Target, a DUF1934 domain-containing protein from Alloprevotella (possibly one domain of it): MQTVTIHTRLITNVGGQTEKIQNTFKGTWGIRDNRHLLSYNEADNGGPTHVLFDMARAELRRMGQVRSRMTFVERERVNSRYITPHGALPMQIHTHRYQAAMSELGGRLEVSYALFLTGSHVSDNKLLIEWEVLN

Starting binder, an antibody Fv: VH: EVQLVESGGGVVQPGGSLRLSCAVSGFTVSSYVMHWVRQAPGKGLDWVSLIKGKGGITYYADSVKGRFTISRDSSKNSLYLQMNSLRTEDTALYYCAKALLPADDLFEPILGIWGQGTMVTVSS VL: DIQMTQSPSSLSASVGDRVTITCRASQSIRVLLNWYQQKPGKAPKLLIYVAKALESGVPSRFSGSGSGTDFTLTISSLQPEDFATYYCQQSVRNQTTFGPGTKVDIK

In silico complex, binder last:
Amino acid sequence: MQTVTIHTRLITNVGGQTEKIQNTFKGTWGIRDNRHLLSYNEADNGGPTHVLFDMARAELRRMGQVRSRMTFVERERVNSRYITPHGALPMQIHTHRYQAAMSELGGRLEVSYALFLTGSHVSDNKLLIEWEVLN
Amino acid sequence: EVQLVESGGGVVQPGGSLRLSCAVSGFTVSSYVMHWVRQAPGKGLDWVSLIKGKGGITYYADSVKGRFTISRDSSKNSLYLQMNSLRTEDTALYYCAKALLPADDLFEPILGIWGQGTMVTVSS
Amino acid sequence: DIQMTQSPSSLSASVGDRVTITCRASQSIRVLLNWYQQKPGKAPKLLIYVAKALESGVPSRFSGSGSGTDFTLTISSLQPEDFATYYCQQSVRNQTTFGPGTKVDIK
Repeated sequence: MQTVTIHTRLITNVGGQTEKIQNTFKGTWGIRDNRHLLSYNEADNGGPTHVLFDMARAELRRMGQVRSRMTFVERERVNSRYITPHGALPMQIHTHRYQAAMSELGGRLEVSYALFLTGSHVSDNKLLIEWEVLN
Repeated sequence: EVQLVESGGGVVQPGGSLRLSCAVSGFTVSSYVMHWVRQAPGKGLDWVSLIKGKGGITYYADSVKGRFTISRDSSKNSLYLQMNSLRTEDTALYYCAKALLPADDLFEPILGIWGQGTMVTVSS
Repeated sequence: DIQMTQSPSSLSASVGDRVTITCRASQSIRVLLNWYQQKPGKAPKLLIYVAKALESGVPSRFSGSGSGTDFTLTISSLQPEDFATYYCQQSVRNQTTFGPGTKVDIK
């Protein structure tokens, strides 16, 4: 496990309105079961976030007050749940594009997807995750 | 137990200023999107402002933009609304409200917990 | 900006009645619509979020439906504690607006 700086950028369109959300975290990058693992803490969520990925798919797990599993597989729809202290909502992720690229010094994930809650389309999203090894 | 307690309301003439406070307990003020919402006597709910994120990014209703400033102080666990250039149409009960869930681009405008409000009267 | 309307502006009903309140957005908000109840002298209380999800502790006689621009709050059998004003709210992020409210009074 290497210490990394992780930059996230989400461009989200919700109801015709677009927003860009950017964050920077300190986290770790390693290999588990032939896949890469990024781990960081979202202070507002009160728990860790894990991104387990390879060249074909990624799974983003939020493990705090909000617990969710977003699975990104290009051109696939994957069902899961969005779990909160107030209950669980059925969730579906429809991935349009997925691309991962990396070297020994870091990498990037790019994901384009639609989010559905309770069977209804909610948002269209482009997520960029970039990380770089700290020396 | 989560509690939101507003204060700082009062009577002021047009053109005057007031600073509202919201003392927060049971959670960290910077961990949730925080809102001000107002209600004129006998009227409906009117959203005023929000503050969110680590950087304290702010948004305002058009009717108050340039006159009102939302802020927070994590050391005092408090939310504030600085109101300048007050007008008679700003007369309302001002509520502080907490988002239902921690910062998430879908749930931050859902107002789960509200305070009791503090009254602002702007009159000649 | 997204404008919200509600219908009716007020209604009178009896205990046990089925009550339906509608909310319309000026453009699609998909399912990003919440409902609040407010009793005189009290702060608003969240009832429903994401068009149809019930908040914790809200009785099952309350239900929400709709998507896009047209939304409905239904009270299946009105109780004495349900006489209040009901507000919808579009919850598209970073800016939000409330509907003008629907007052539900005793007949």

Binder residues are marked heavy or light, all others belong to the target, and numbering is sequential along each chain. The site combines nonpolar and aromatic residues, including V14, Y82, L89, L115, L117 and V122, with polar ones such as Q17, E19, D44, Q65, H86 and H121. At the start, CDR-H3 covers much of the nonpolar surface, while the light chain loops reach Q17, E19, H86 and the stretch around H121.

Every structure and outcome here comes from computation, and none has been measured in an assay. Each step is compared with the baseline, the best design so far.

Claim: the heavy P102→V / light L32→F variant and the baseline are predicted to bind about equally. True or false?

Result: False; the variant is predicted to bind far worse. In the baseline, heavy P102 rests against D44 and Q65, and light L32 against V14. The variant cannot be placed reliably, so its contacts are unknown. Losing proline may loosen CDR-H3, or phenylalanine may fit poorly, but the two effects cannot be separated.

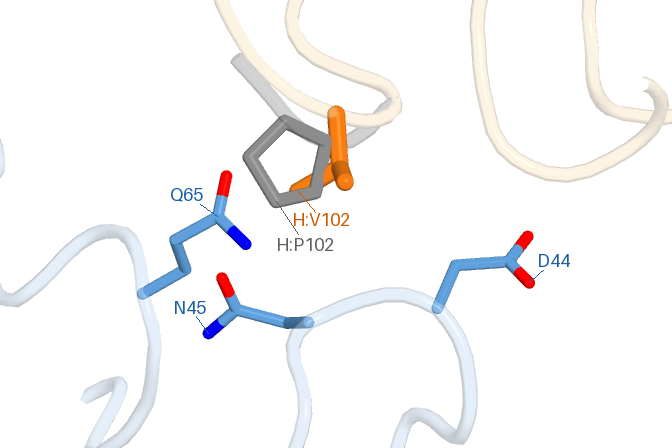
Heavy P102→V near D44, N45 and Q65, with the old side chain gray, the new one orange and target residues blue. These views use one predicted model apiece and draw its polar contacts as dashes; the text counts only contacts that most of the models share.

Does heavy Y32→R / light R30→Q / light K52→M give the target a stronger predicted partner than the baseline?

Result: No, a weaker one in the model. Heavy R32 preserves the hydrogen bond to Q65. Light Q30 still touches V122 but loses arginine's salt bridge to D124 and its hydrogen bonds to H121 and the V122 backbone. Light M52 stays against T118 without bonding to its backbone. Shedding several polar links together plausibly accounts for the loss.

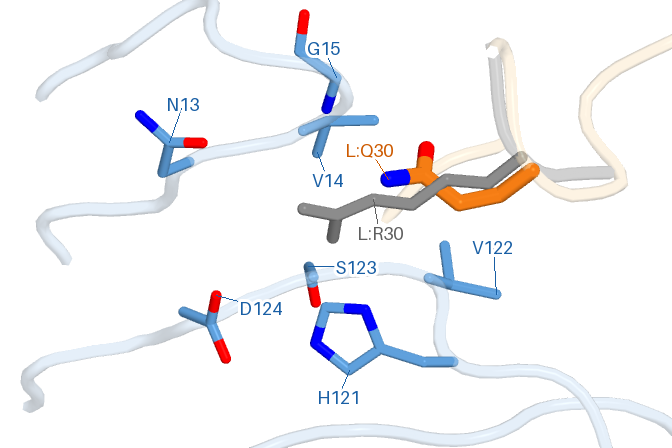
Light R30→Q beside target H121, V122 and D124.

What is the likely effect of heavy S31→R / light Y49→R?

Result: A loss in predicted binding. Heavy S31 only grazes D44, and light Y49, a framework residue, grazes H86 and L89. Heavy R31 lies against D44 and bonds to the A43 backbone, while light R49 bonds to the H86 backbone. These added hydrogen bonds do not explain the decline.

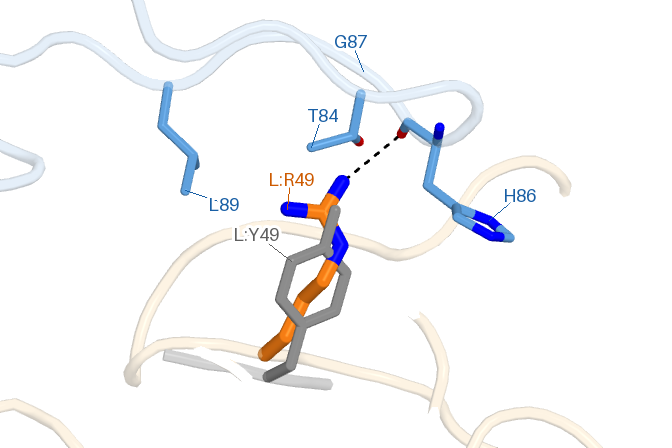
Light Y49→R beside target T84, H86, G87 and L89.

Is the heavy Y32→I / heavy L106→K variant expected to bind worse than the baseline?

Result: Yes, it is predicted worse. Originally heavy Y32 hydrogen bonds to Q65, and heavy L106 sits among V14, L115 and V122. No dependable arrangement emerges for the variant. Isoleucine's side chain cannot form that bond, and lysine would bring a charge to a nonpolar patch, so either could be responsible.

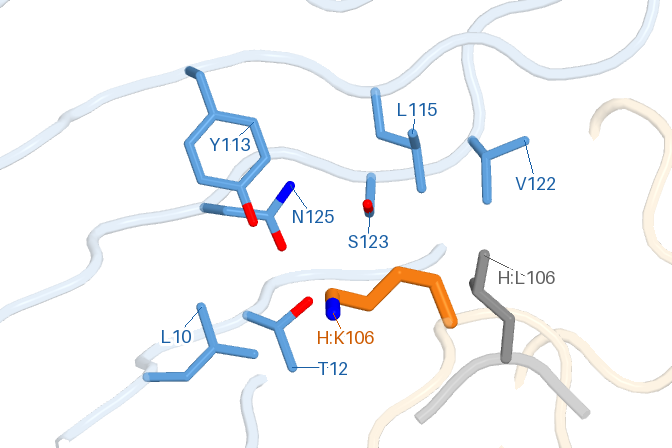
Heavy L106→K with target Y113, L115 and V122.

Is the heavy L101→V / light L32→G / light Y49→V variant predicted to be the better binder?

Result: No, predicted worse. In the baseline, heavy L101 meets T84, light L32 meets V14, and light Y49 brushes H86 and L89. All three substitutions shrink the side chain and may leave gaps, although the variant's position is too uncertain to confirm this.

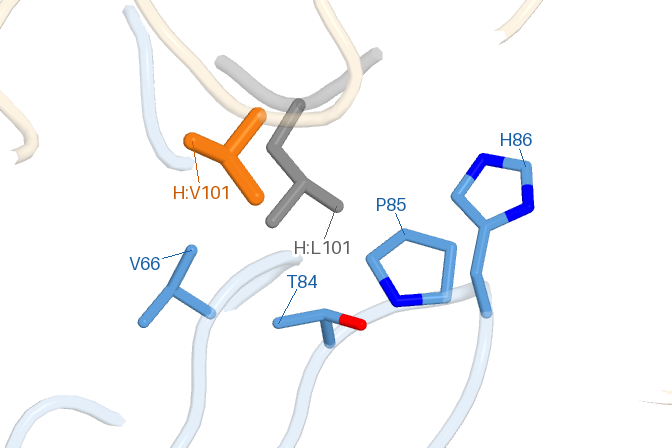
Heavy L101→V near target V66, T84, P85 and H86.

Claim: the heavy S30→T / heavy S31→H variant and the baseline are predicted to bind about equally. True or false?

Result: True, about equally in the model. Both CDR-H1 serines just reach D44. Afterward heavy T30 has no consistent partner, while heavy H31 leans on D44. This edge of the interface seems to tolerate some change, and the starting design remains the baseline.

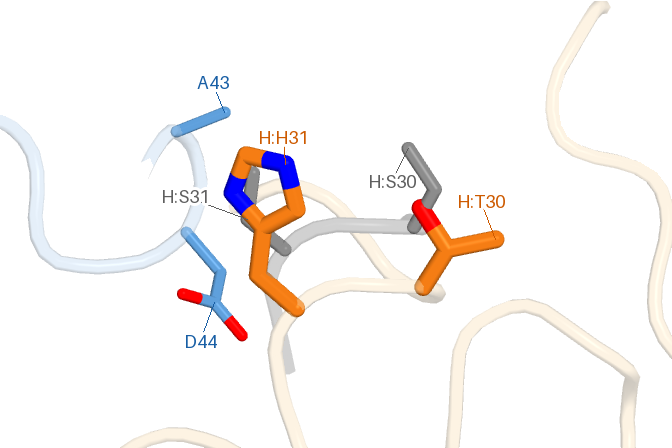
Heavy S30→T / heavy S31→H beside target A43 and D44.

Would heavy D105→P / light R30→K / light E55→Q give the target a stronger predicted partner?

Result: Yes, a stronger one in the model, and all three substitutions enter the baseline. Heavy D105 scarcely reaches T12, whereas proline settles against I21, and heavy L101 gains contact with V66. Light K30 keeps the H121 hydrogen bond but gives up those links arginine makes to D124 and the V122 backbone. Light Q55 stays against H86, here without a hydrogen bond. Light K52 also loses its bond to T118, and light V92 its contact with Q17. A stiffer CDR-H3 or the removal of two negative charges may outweigh these losses, but no substitution can be credited alone.

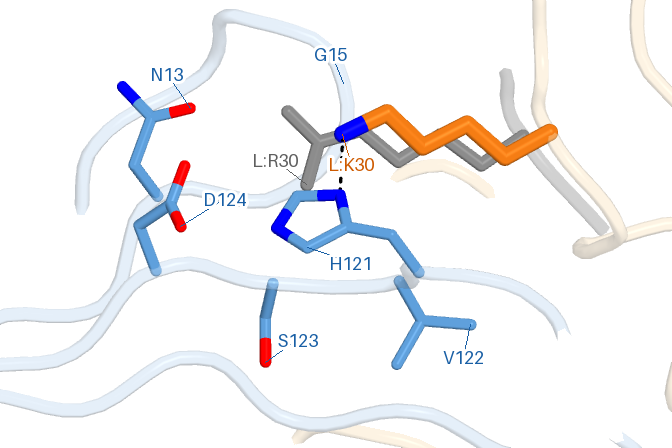
Light R30→K beside target H121, V122 and D124.

What is the likely effect of heavy L106→D / light L32→F?

Result: A large loss in predicted binding. In this baseline heavy L106 nestles against L115 and L117, while aspartate only skims L115 and S123. Light F32 keeps leucine's contact with V122 and adds V14. A charge at heavy 106 probably suits this nonpolar surface poorly, which also fits the lysine variant. However, light L32→F has now appeared in two large losses and may share the blame.

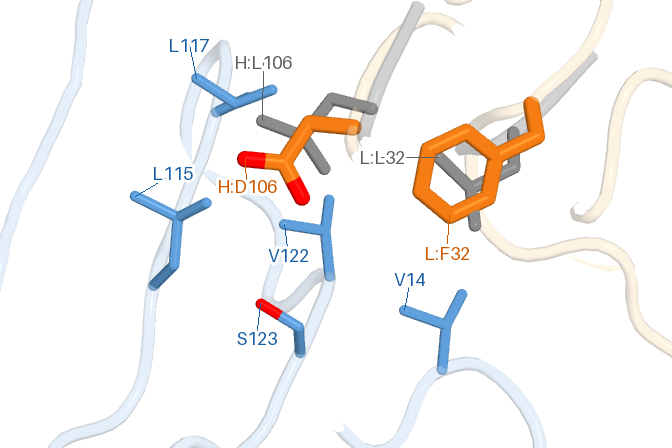
Heavy L106→D / light L32→F among target V14, L115, L117 and V122.

Is the heavy D104→G / heavy E108→R variant expected to bind worse than the baseline?

Result: No, it is predicted better, and both substitutions carry forward. Heavy E108 holds a negative charge close to E19; arginine removes that pairing and lies along V14. Heavy Y59 also gains a hydrogen bond to E19. Glycine surrenders heavy D104's salt bridge with R62 and hydrogen bond to Y82, and the loop's packing shifts, with heavy L106 replacing heavy F107 against Y82. Relief of repulsion is a reasonable explanation, though glycine's flexibility may contribute.

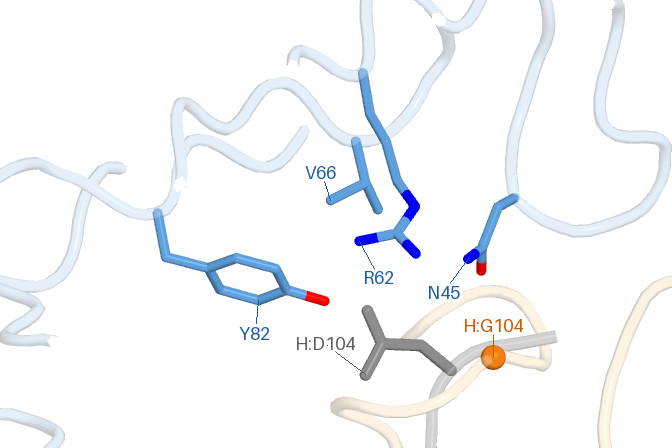
Heavy D104→G near target N45, R62, V66 and Y82.

Is the heavy S31→T / light L32→W variant predicted to be the better binder?

Result: No, predicted worse. Heavy T31 makes firmer contact with D44. Light L32 now only brushes V14 and V122, whereas tryptophan presses on L117 and V122. Meanwhile light N94 loses its hydrogen bond to Q17, and heavy P102 leaves Q65. The large ring may displace neighboring loops. Given the phenylalanine and glycine variants, leucine may be about the size this position accommodates.

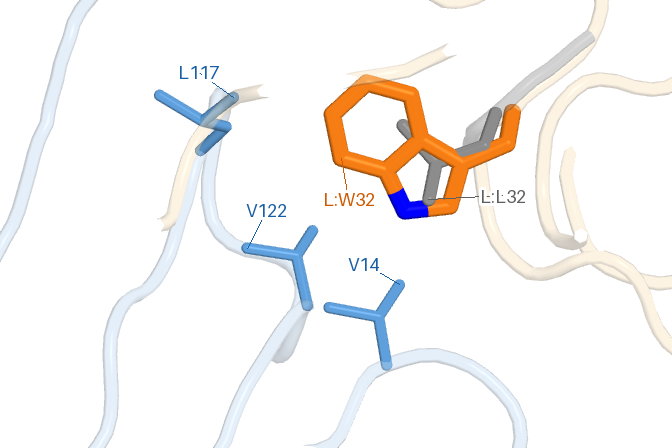
Light L32→W with target V14, L117 and V122.

Claim: the light Y49→H / light V50→A variant and the baseline are predicted to bind about equally. True or false?

Result: False; the variant is predicted to bind worse. Light Y49 lightly touches T84, H86 and L89, and light V50 just reaches L89. Histidine sits more firmly on L89, alanine has no lasting contact, and heavy P102 leaves Q65. Smaller side chains may cover this surface less well, but the contacts give no clear explanation.

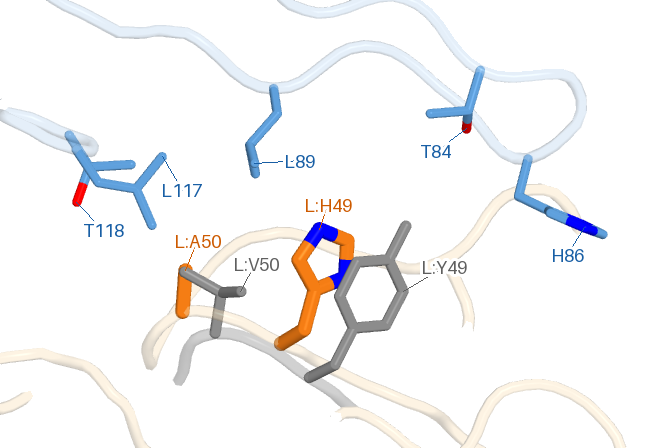
Light Y49→H / light V50→A near target T84, H86 and L89.

Does light K30→F / light K52→R give the target a stronger predicted partner?

Result: No, an equivalent one in the model, so the baseline stands. Light F30 trades lysine's hydrogen bond and packing with H121 for contact with G15, and light R52 has a looser hold on T118. Light V92 gains V14 as heavy P102 loses Q65. The H121 bond appears replaceable in this setting.

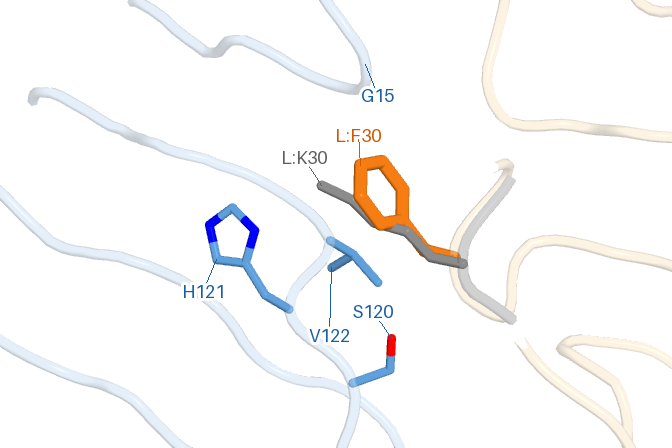
Light K30→F beside target G15, S120, H121 and V122.

What is the likely effect of heavy Y59→Q / light S56→D?

Result: A loss in predicted binding. Heavy Y59 lies against E19 and hydrogen bonds to it, while glutamine finds no stable partner. Light 56 stays at the fringe near H86. Some packing appears elsewhere, but light N94 loses its hold on Q17. Reduced support around Q17 and E19 could explain the outcome, though the new negative charge may also matter.

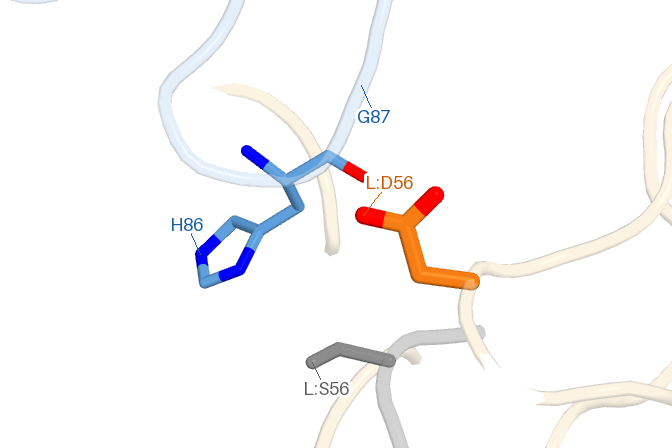
Light S56→D near target H86 and G87.

Is the light K30→W / light V31→D / light Q95→S variant expected to bind worse than the baseline?

Result: Yes, it is predicted worse. Light W30 spreads across V14, G15 and H121 through S123, without lysine's hydrogen bond. Light D31 stays on S120, and light S95 drops glutamine's bond to Q17. Farther away, heavy Y32 and heavy Y59 lose their bonds to Q65 and E19, and heavy L100 leaves H86. Broader local packing seems to come with a poorer overall fit.

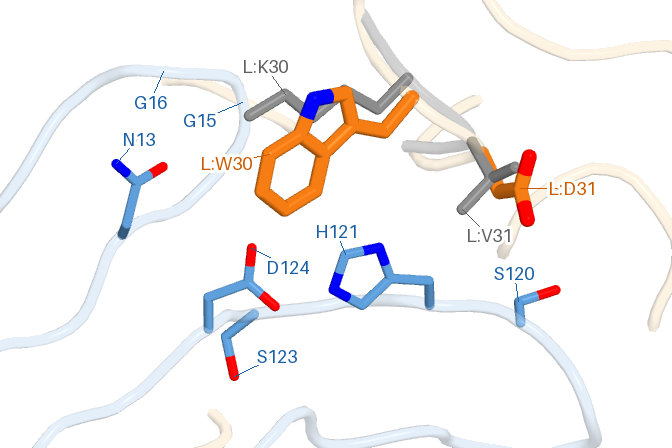
Light K30→W / light V31→D near target G15, S120 and H121, with the old binder overlaid on the new pose.

Is the light K30→R / light N94→W variant predicted to be the better binder?

Result: No, predicted comparable, and neither substitution is kept. Light R30 adds a bond to the H121 backbone. Light W94 retains the backbone bond to Q17 and a bond to E19, but loses asparagine's other bond to Q17 and shifts its packing to E19. Heavy R108 gains a bond to the Q17 backbone while heavy Y59 loses its bond to E19. The exchanges appear to cancel.

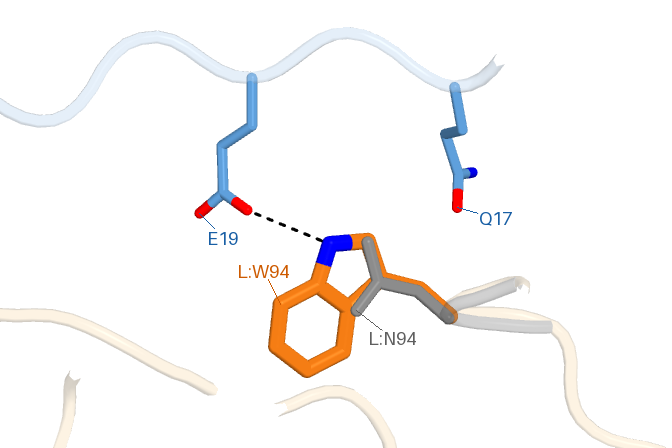
Light N94→W beside target Q17 and E19.

Claim: the heavy Y59→W / light V31→I variant and the baseline are predicted to bind about equally. True or false?

Result: False; the variant is predicted to bind better and becomes the baseline. Light I31 keeps valine's contact with S120 and extends to L117 and V122. Heavy W59 rests on Q17 instead of bonding to E19, which now forms a salt bridge with heavy R108. Light V50 and light V92 gain L89 and V14, respectively. Both larger side chains plausibly improve the fit, though their shares are unknown.

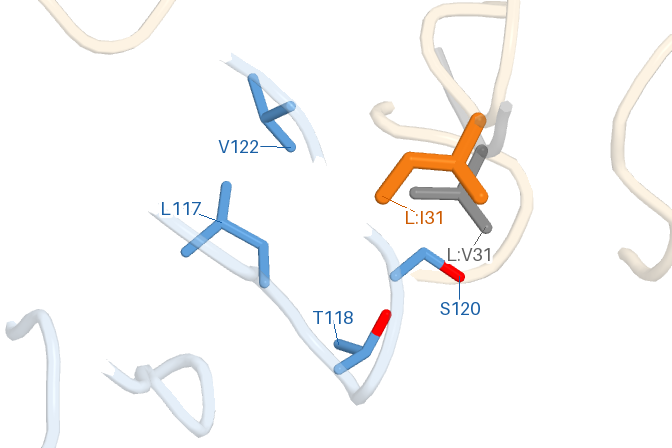
Light V31→I with target L117, T118, S120 and V122.

The best design overall, predicted to bind far better than the start and with a confidently modelled interface, is: VH: EVQLVESGGGVVQPGGSLRLSCAVSGFTVSSYVMHWVRQAPGKGLDWVSLIKGKGGITWYADSVKGRFTISRDSSKNSLYLQMNSLRTEDTALYYCAKALLPAGPLFRPILGIWGQGTMVTVSS VL: DIQMTQSPSSLSASVGDRVTITCRASQSIKILLNWYQQKPGKAPKLLIYVAKALQSGVPSRFSGSGSGTDFTLTISSLQPEDFATYYCQQSVRNQTTFGPGTKVDIK

It carries heavy Y59→W / heavy D104→G / heavy D105→P / heavy E108→R / light R30→K / light V31→I / light E55→Q.

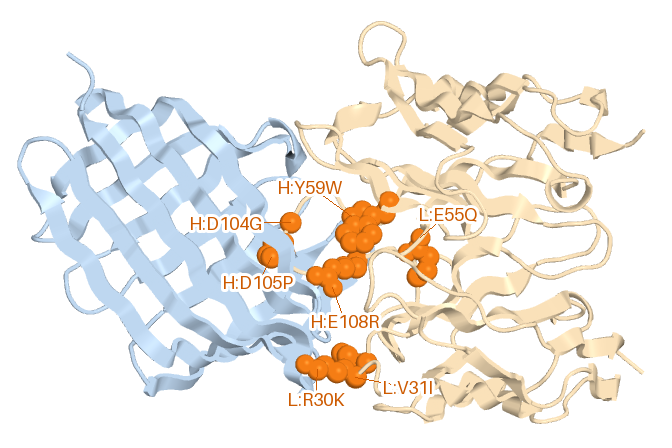
The whole final complex, with the target pale blue, the binder pale orange and side chains that differ from the start as orange spheres.

Because substitutions always come in groups, preferences at single positions remain inferences. The predictions favor medium-sized aliphatic side chains over the target's nonpolar strands: leucine at heavy 106 against Y82 and L117, isoleucine at light 31 against L117 and V122, and leucine at light 32 against V122. Heavy L100, heavy L101 and heavy P102 continue that cover over H86, T84 and V66, while heavy Y32 and light Q55 hydrogen bond to Q65 and H86 in the final model.

Around Q17 and E19, they favor positive charges and hydrogen bond partners, supplied by heavy K52, heavy R108 and light N94, with an aromatic ring at heavy 59. They also favor a less acidic CDR-H3, with glycine and proline at heavy 104 and 105. Heavy 30, heavy 31 and light 30 allow some variety.

The predictions argue against a charge at heavy 106, an acid facing E19, an aromatic ring or glycine at light 32, and replacing light Y49. They also give little reason to add a local contact when it costs established ones elsewhere.